The target is a bacterial FHA domain-containing protein.

Target sequence: MSGQLPTDEPVTQGETTQTHEVAKFLRNYHVALVTLEGPGEGENVPVTRLPFIIGRGNQATMIIDNETISRNHAEIRLSADGRLEVLDKGSSNGSFVNGERVTAALIDDGDQIRFGAARFELALEERPQRVPISV

Starting minibinder sequence: EEEEEEEEEREERERRYFLRRLRLRYAFRRFRRRQFEEYYERQGGGGDKEEEQYRFLRRNPRKFRRRYRELERELEEEERRQ

In silico complex, binder last:
């Protein structure tokens, strides 16, 4: 099935703590970006890993084929307080949250995020409560 | 274990439902926006466009509700095929 054997060696301590918090967050929340303007308008891009890298380059988690987007434009990550945060990576045309240019900003459900000419809406929803296994 | 498999299946259903609702929300919002833009153009524009849009969207509940359900069915069928 896969053409390459992955290594099972653990990630080092600092990143392991953040990886644990990311896994916990994604188990409790559904996250997606809804494309409002730009390539792929109307499509949902699920966010199933963090950090979630946005850019025109092939290394991005979400590749936006638009010349106003830097190759390594921005990322969405989990802040120390367990909230989603967008971080601009020194982009040429900026990153914007609800119309304001940002270097880093907390984001929440319904916020509009713009990278160059591409505009998205963040969808963040708490996952349904588990039904108890036994009555 | 059985509990682990049931949990994974539930998570998949929840994720599919979430994504379908987002597609539905976007498609419906786009439909309403397009309906208003055609109306606004036909009457020649003018006035406060945002206020006109707010009022327009509240005038046609049956039409919009019908379209919403149509979109919902279409998206469910797409999901079942793929």
């Amino acid at each position: 099935m896969s053409g390459q054997l992955p290594t099972d060696e653990p990630v080092t301590q600092g990143e392991t703590t953040q990886t644990h918090e990311v896994a916990k967050f994604l188990r409790n929340y559904h996250v997606a970006l809804v494309t409002l303007e730009g390539p792929g308008e109307g499509e949902n891009v699920p966010v199933t890993r963090l950090p979630f890298i946005i850019g025109r380059g092939n290394q991005a988690t979400m590749i936006i084929d638009n010349e106003t987007i830097s190759r390594n434009h921005a990322e969405i990550r989990l802040s120390a307080d367990g909230r989603l945060e967008v971080l601009d990576k020194g982009s040429s045309n900026g990153s914007f949250v609800n119309g304001e240019r940002v270097t880093a900003a907390l984001i929440d459900d319904g916020d509009q995020i713009r990278f160059g000419a591409a505009r998205f809406e963040l969808a963040l929803e708490e996952r349904p409560q588990r039904v108890p296994i036994s009555v | 274990e059985e509990e682990e498999e049931e949990e994974e299946e539930r998570e998949e259903r929840e994720r599919r439902y979430f994504l379908r609702r987002l597609r539905l929300r976007y498609a419906f919002r786009r439909f309403r926006r397009r309906q208003f833009e055609e109306y606004y153009e036909r009457q020649g524009g003018g006035g406060d466009k945002e206020e006109e849009q707010y009022r327009f969207l509240r005038r046609n509940p049956r039409k919009f509700r019908r379209r919403y359900r149509e979109l919902e069915r279409e998206l469910e069928e797409e999901e079942r095929r793929q």

All structures and outcomes here are computed rather than measured, with each effect reflecting how a prediction rates the interface.

The first trial is Tyr26Asp, in the binder's first helix. The starting design has no reliable pose, so Tyr26 has no assignable partners. The variant comes out behind in the prediction. It also lacks a settled position, leaving no contacts to explain the result.

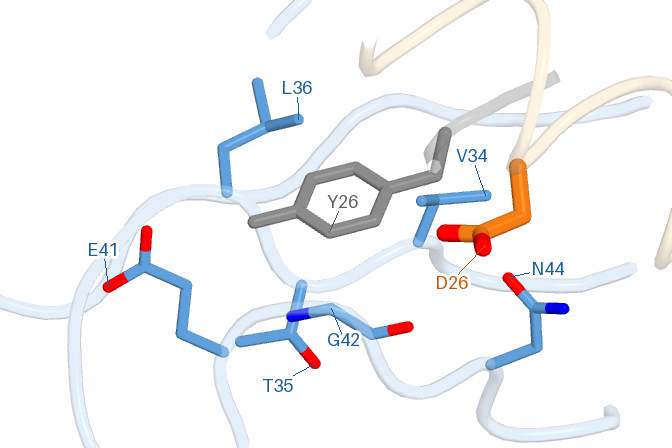
Tyr26Asp near target Val34, Leu36 and Glu41, with the old side chain gray, the new one orange and target residues blue. Only one of the repeated predictions is pictured each time, with dashes for its possible hydrogen bonds; some don't hold up in repeat predictions, and the text doesn't count them.

Next comes Glu7Asp/Arg33Glu, in the same helix, where neither original residue has known contacts. The calculation rates it about level with the start. The binder's placement remains uncertain, and the starting design stays the incumbent.

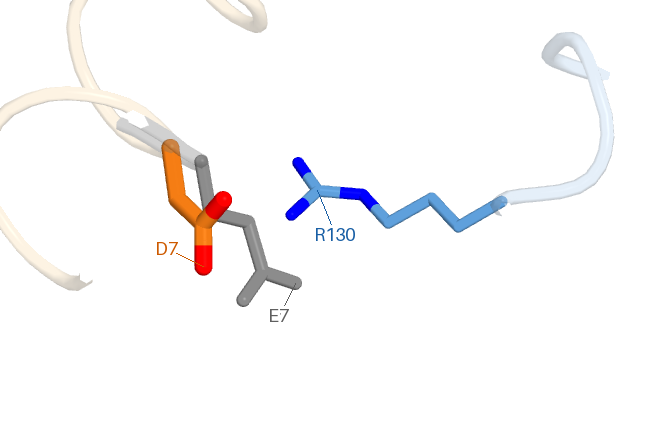
Glu7Asp with target Arg130.

Arg25Gln removes a positive charge from the first helix, again without a dependable pose to consult. This substitution is favored by the calculation and becomes the incumbent. The binder now takes a defined position, but Gln25 makes no consistent contact with the target, so its own interactions do not account for the gain.

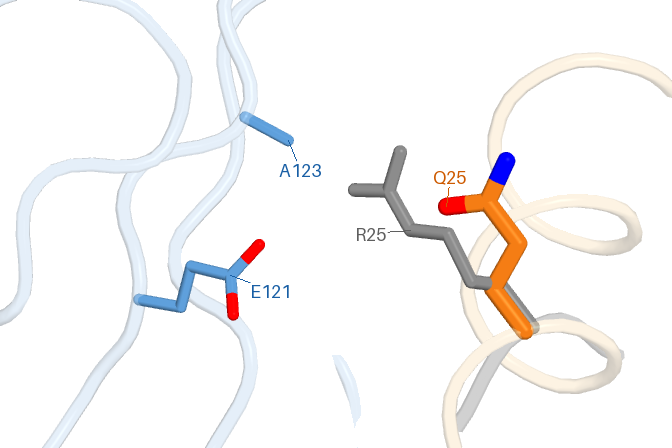
Arg25Gln with target Glu121 and Ala123.

Phe18Glu replaces a ring that lies against the target's His30, Val31, Ala32, Ala123 and Glu125. The variant falls far behind in the prediction, and the defined pose is lost. These largely nonpolar strand residues probably need a hydrophobic partner, and a carboxylate would also sit uncomfortably near target Glu125.

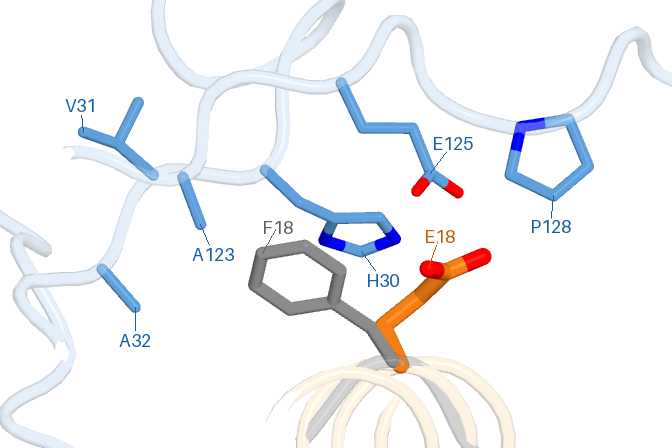
Phe18Glu overlaid on the earlier pose, with target His30, Ala32, Ala123 and Glu125.

In Arg23Leu/Tyr26His, the outgoing arginine only grazes target Gly42 and Asn44, while the tyrosine rests on target Val34, Leu36, Glu41 and Gly42 and hydrogen-bonds to Glu41. The calculation strongly disfavors the pair. No reliable pose remains. Losing the tyrosine's broad contact is a plausible cause, though this trial cannot separate the two substitutions.

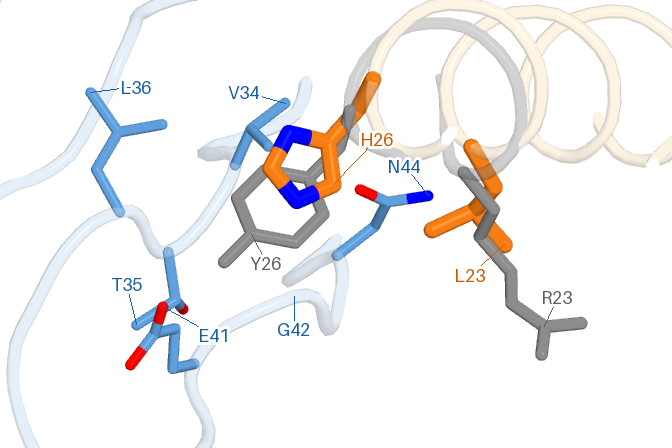
Arg23Leu/Tyr26His overlaid on the earlier pose, with target Val34, Leu36, Glu41 and Asn44.

Arg29Tyr gives up a salt bridge to the target's Glu121. It comes out ahead in the prediction and is carried forward. Tyr29 lies against target Leu36, Glu37 and Arg119 and hydrogen-bonds to Glu37, suggesting that a ring with a polar tip suits this mixed surface. The pose also shifts, with binder Arg21 reaching target Asp109 and binder Gln25 meeting target Val34, so the benefit may not be entirely local.

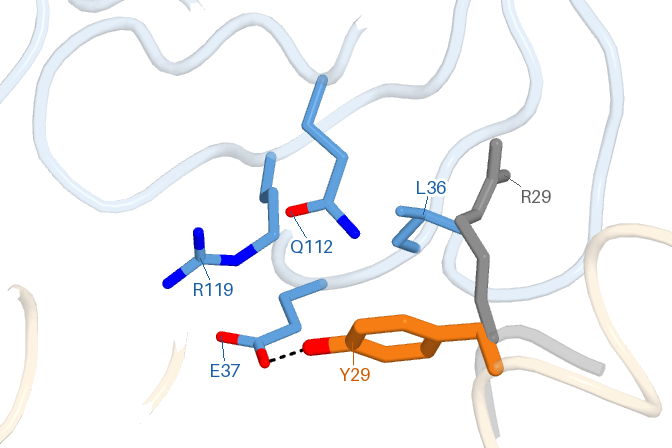
Arg29Tyr with the old binder overlaid on the new pose, beside target Leu36, Glu37 and Arg119.

The next trial is Gln25Arg/Tyr26Trp. At this point Gln25 touches target Val34 and hydrogen-bonds to target Glu121, while Tyr26 covers target Leu36, Glu41 and Gly42, with a hydrogen bond to Glu41. The calculation favors the pair, making it the incumbent. Arg25 forms salt bridges with the target's Asp109, Glu121 and Glu125, and Trp26 covers the same residues as the tyrosine without the hydrogen bond. Charge pairing and a larger ring could each contribute. Since removing Arg25 helped earlier, its value may depend on the neighbors and pose it now has.

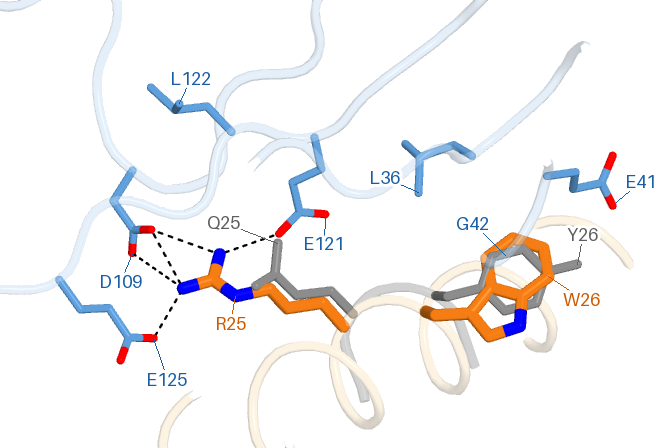
Gln25Arg/Tyr26Trp with target Leu36, Glu41, Asp109, Glu121 and Glu125.

Leu57Ala, in the second helix, shortens a side chain that just brushes target Gln112. The prediction is essentially unchanged, and the incumbent stays. Ala57 has no persistent target contact, so the leucine's light touch probably adds little.

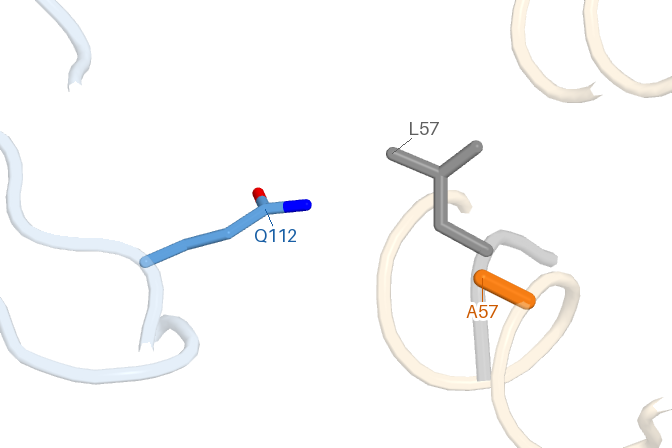
Leu57Ala with target Gln112.

Back in the first helix, Arg33His replaces an arginine paired with target Glu41. The result is disfavored by the calculation. His33 hydrogen-bonds to target Glu37 instead. A short, mostly neutral side chain likely serves these two acids less well than a long, positive one.

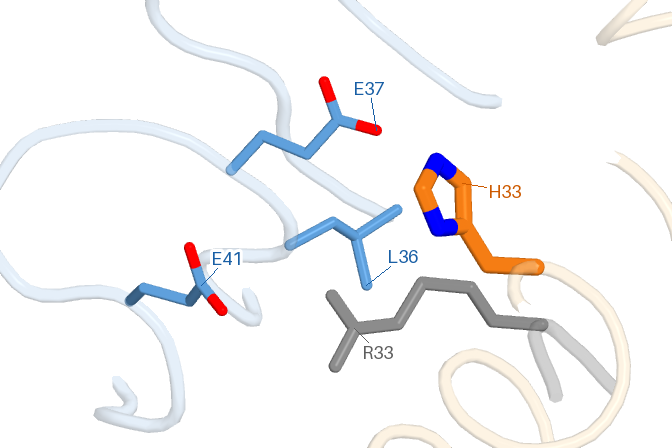
Arg33His with target Leu36, Glu37 and Glu41.

Trp26His shrinks the ring spanning target Leu36, Glu41 and Gly42. This variant comes out behind in the prediction. His26 still touches Gly42 and Glu41, and even hydrogen-bonds to the latter, but it loses Leu36. Tyrosine and tryptophan both reach that leucine, which suggests that nonpolar coverage matters more here than the hydrogen bond.

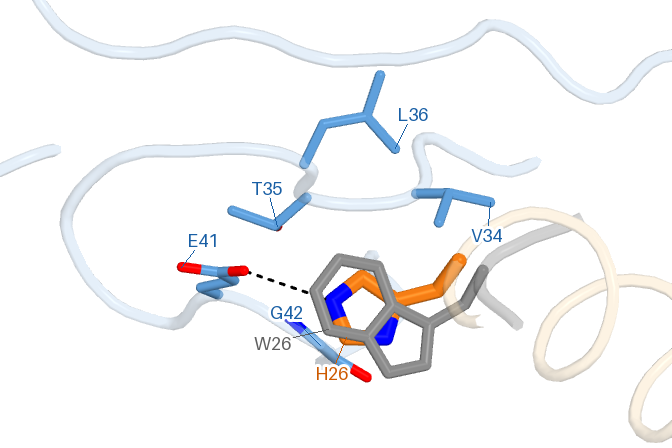
Trp26His with target Leu36, Glu41 and Gly42.

Glu14Arg reverses the charge of a residue resting on the target's loop residue Pro128. The calculation disfavors the change. Arg14 keeps that contact, and binder Glu11 gains a salt bridge to target Arg127, so the contacts offer no clear explanation. An acid may simply fit better near the target's Arg127 and Arg130.

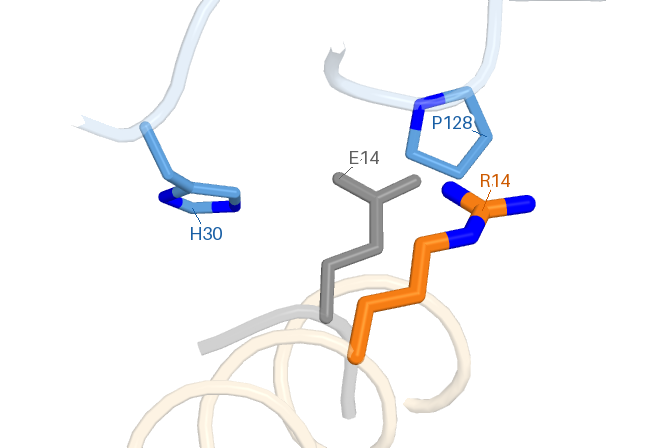
Glu14Arg with target His30 and Pro128.

Tyr54Ala removes a second-helix ring that leans on target Asn98. It finishes about even with the incumbent and is not retained. Ala54 only skims target Asn98 and Gly99. Elsewhere, binder Glu14 and Arg32 gain salt bridges while Arg33 loses one, so either the ring contributes little in this design or those shifts compensate.

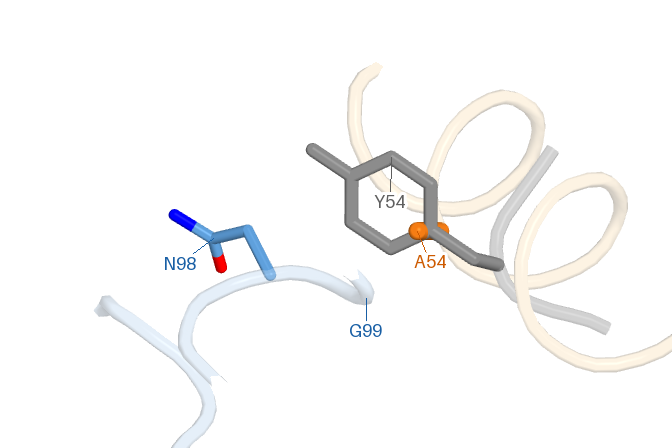
Tyr54Ala with target Asn98 and Gly99.

Leu22Trp/Leu57His alters both helices. Leu22 sits against target Ala32, Val34 and Asn44, whereas Leu57 is at the fringe by target Gln112. The prediction puts this variant far behind. Trp22 touches target His30, Ala32 and Asn44 but loses Val34, and His57 finds no stable partner. Binder Phe18 also slips off target Ala32 and Ala123. Crowding by the tryptophan is a reasonable inference, although neither substitution is tested alone.

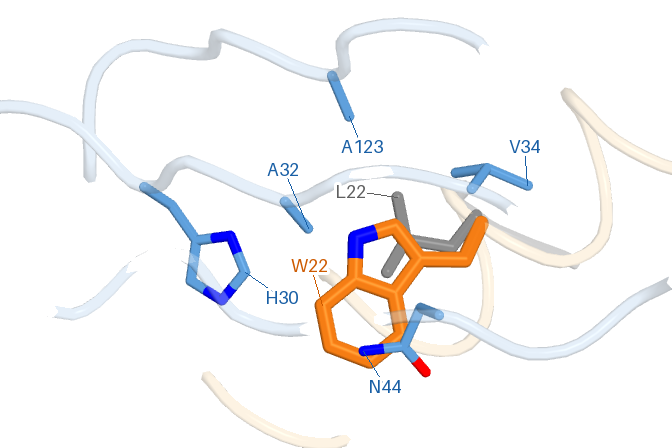
Leu22Trp with target His30, Ala32, Val34 and Asn44.

Phe18Val puts a small hydrophobic residue in place of the ring covering target His30, Ala32, Ala123 and Glu125. The substitution is disfavored by the calculation. Val18 reaches only His30, and binder Leu22 loses target Val34. Taken with the glutamate result, this suggests the site needs size as well as nonpolar character.

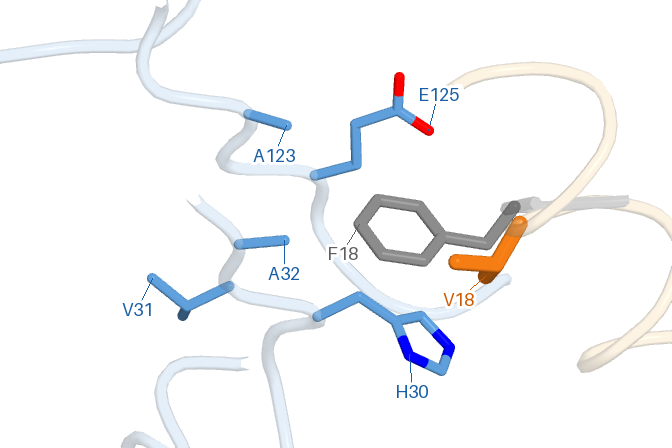
Phe18Val with target His30, Ala32, Ala123 and Glu125.

Gln53Tyr changes a second-helix residue that hydrogen-bonds to target Glu37. The variant comes out ahead in the prediction and takes over as incumbent. Tyr53 hydrogen-bonds to target Gln112, as binder Tyr54 now does too, and binder Arg25 adds contact with target Val34. The longer side chain may seat the second helix better, enough to offset binder Arg33 leaving target Glu41 and approaching the like-charged target Arg119.

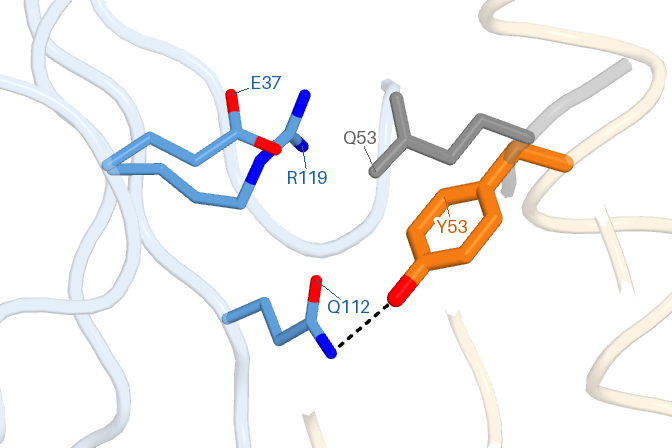
Gln53Tyr with target Glu37, Gln112 and Arg119.

Glu14Leu places a nonpolar side chain where the glutamate meets target Pro128. In the prediction it comes out behind. Leu14 touches the same proline, leaving the loss unexplained by contacts. Both replacements here remove a negative charge, which is consistent with a preference for an acid beside this arginine-bearing stretch of the target.

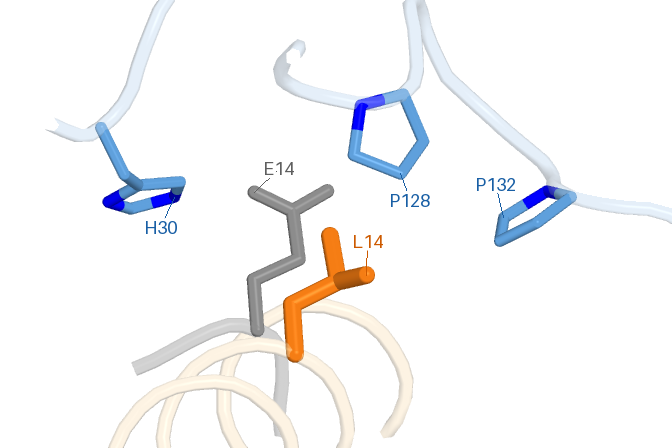
Glu14Leu with target His30, Pro128 and Pro132.

Leu22Ala trims the side chain lying on target Ala32, Val34 and Asn44. The calculation prefers the incumbent. Ala22 makes only glancing contact with target Val34, Asn44 and Ala123, and binder Arg33 loses a salt bridge to target Glu37. Alanine probably leaves the patch underfilled, where tryptophan may have overfilled it.

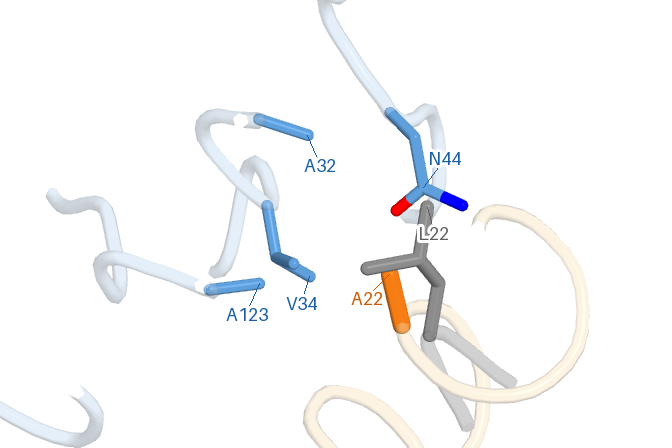
Leu22Ala with target Ala32, Val34, Asn44 and Ala123.

Tyr29Met exchanges the ring that rests on target Leu36 and Glu37 and hydrogen-bonds to the latter. It is heavily disfavored by the calculation. Met29 keeps only Leu36, and binder Tyr53 loses its hydrogen bond to target Gln112. Tyrosine's combination of a rigid face and a hydroxyl seems to matter, perhaps helping to position both helices.

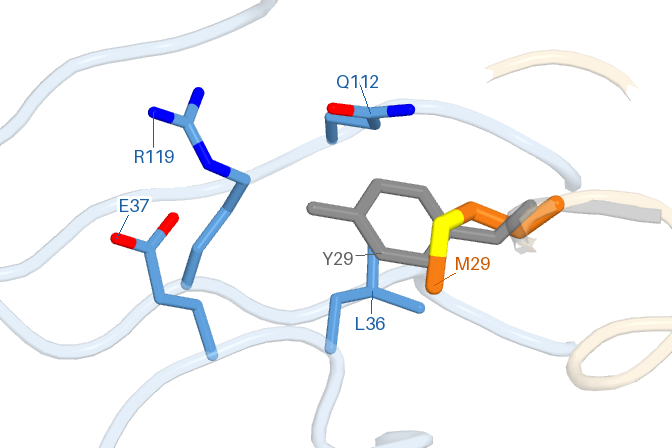
Tyr29Met with target Leu36, Glu37, Gln112 and Arg119.

The best design overall is the incumbent established by Gln53Tyr. It differs from the start by Tyr26Trp/Arg29Tyr/Gln53Tyr, with position 25 back at its original arginine. It comes out far ahead of the start in the prediction and has a confidently modelled interface.

Final sequence: EEEEEEEEEREERERRYFLRRLRLRWAFYRFRRRQFEEYYERQGGGGDKEEEYYRFLRRNPRKFRRRYRELERELEEEERRQ

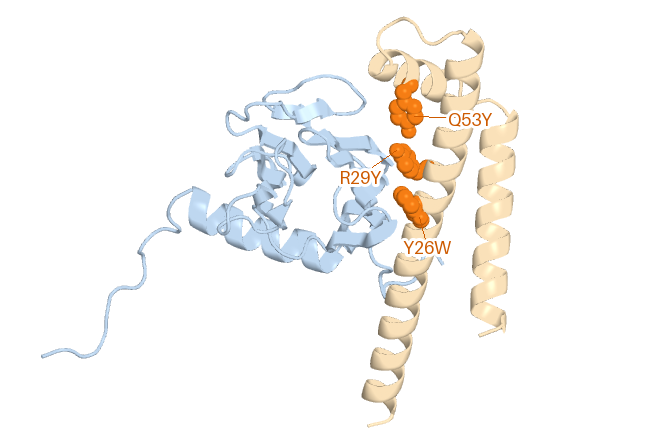
The final complex, with the target pale blue, the binder pale orange and side chains that differ from the start as orange spheres.

The predictions favor a binder that lays one helix across the target's strands, with well-sized hydrophobic side chains along its contact face. That means a large ring at binder position 18 over target His30, Ala32 and Ala123, a medium aliphatic residue at 22 against target Ala32 and Val34, and a broad aromatic at 26 that reaches target Leu36. At 29 they favor tyrosine, which both covers that leucine and hydrogen-bonds to target Glu37.

Around this core, the best model places binder Arg25 among target Asp109, Glu121 and Glu125, though that arginine's benefit is never isolated and appears to depend on context. Arginine is preferred to histidine at 33, near the target's Glu37 and Glu41, and glutamate to arginine or leucine at 14. On the second helix, tyrosine is favored at 53 for reaching target Gln112, while 54 and 57 tolerate alanine in the design tested. The changes to avoid, by these calculations, are acids at 18 or 26, smaller side chains at 18, 22 or 26, methionine at 29, and probably bulk at 22 that displaces Phe18.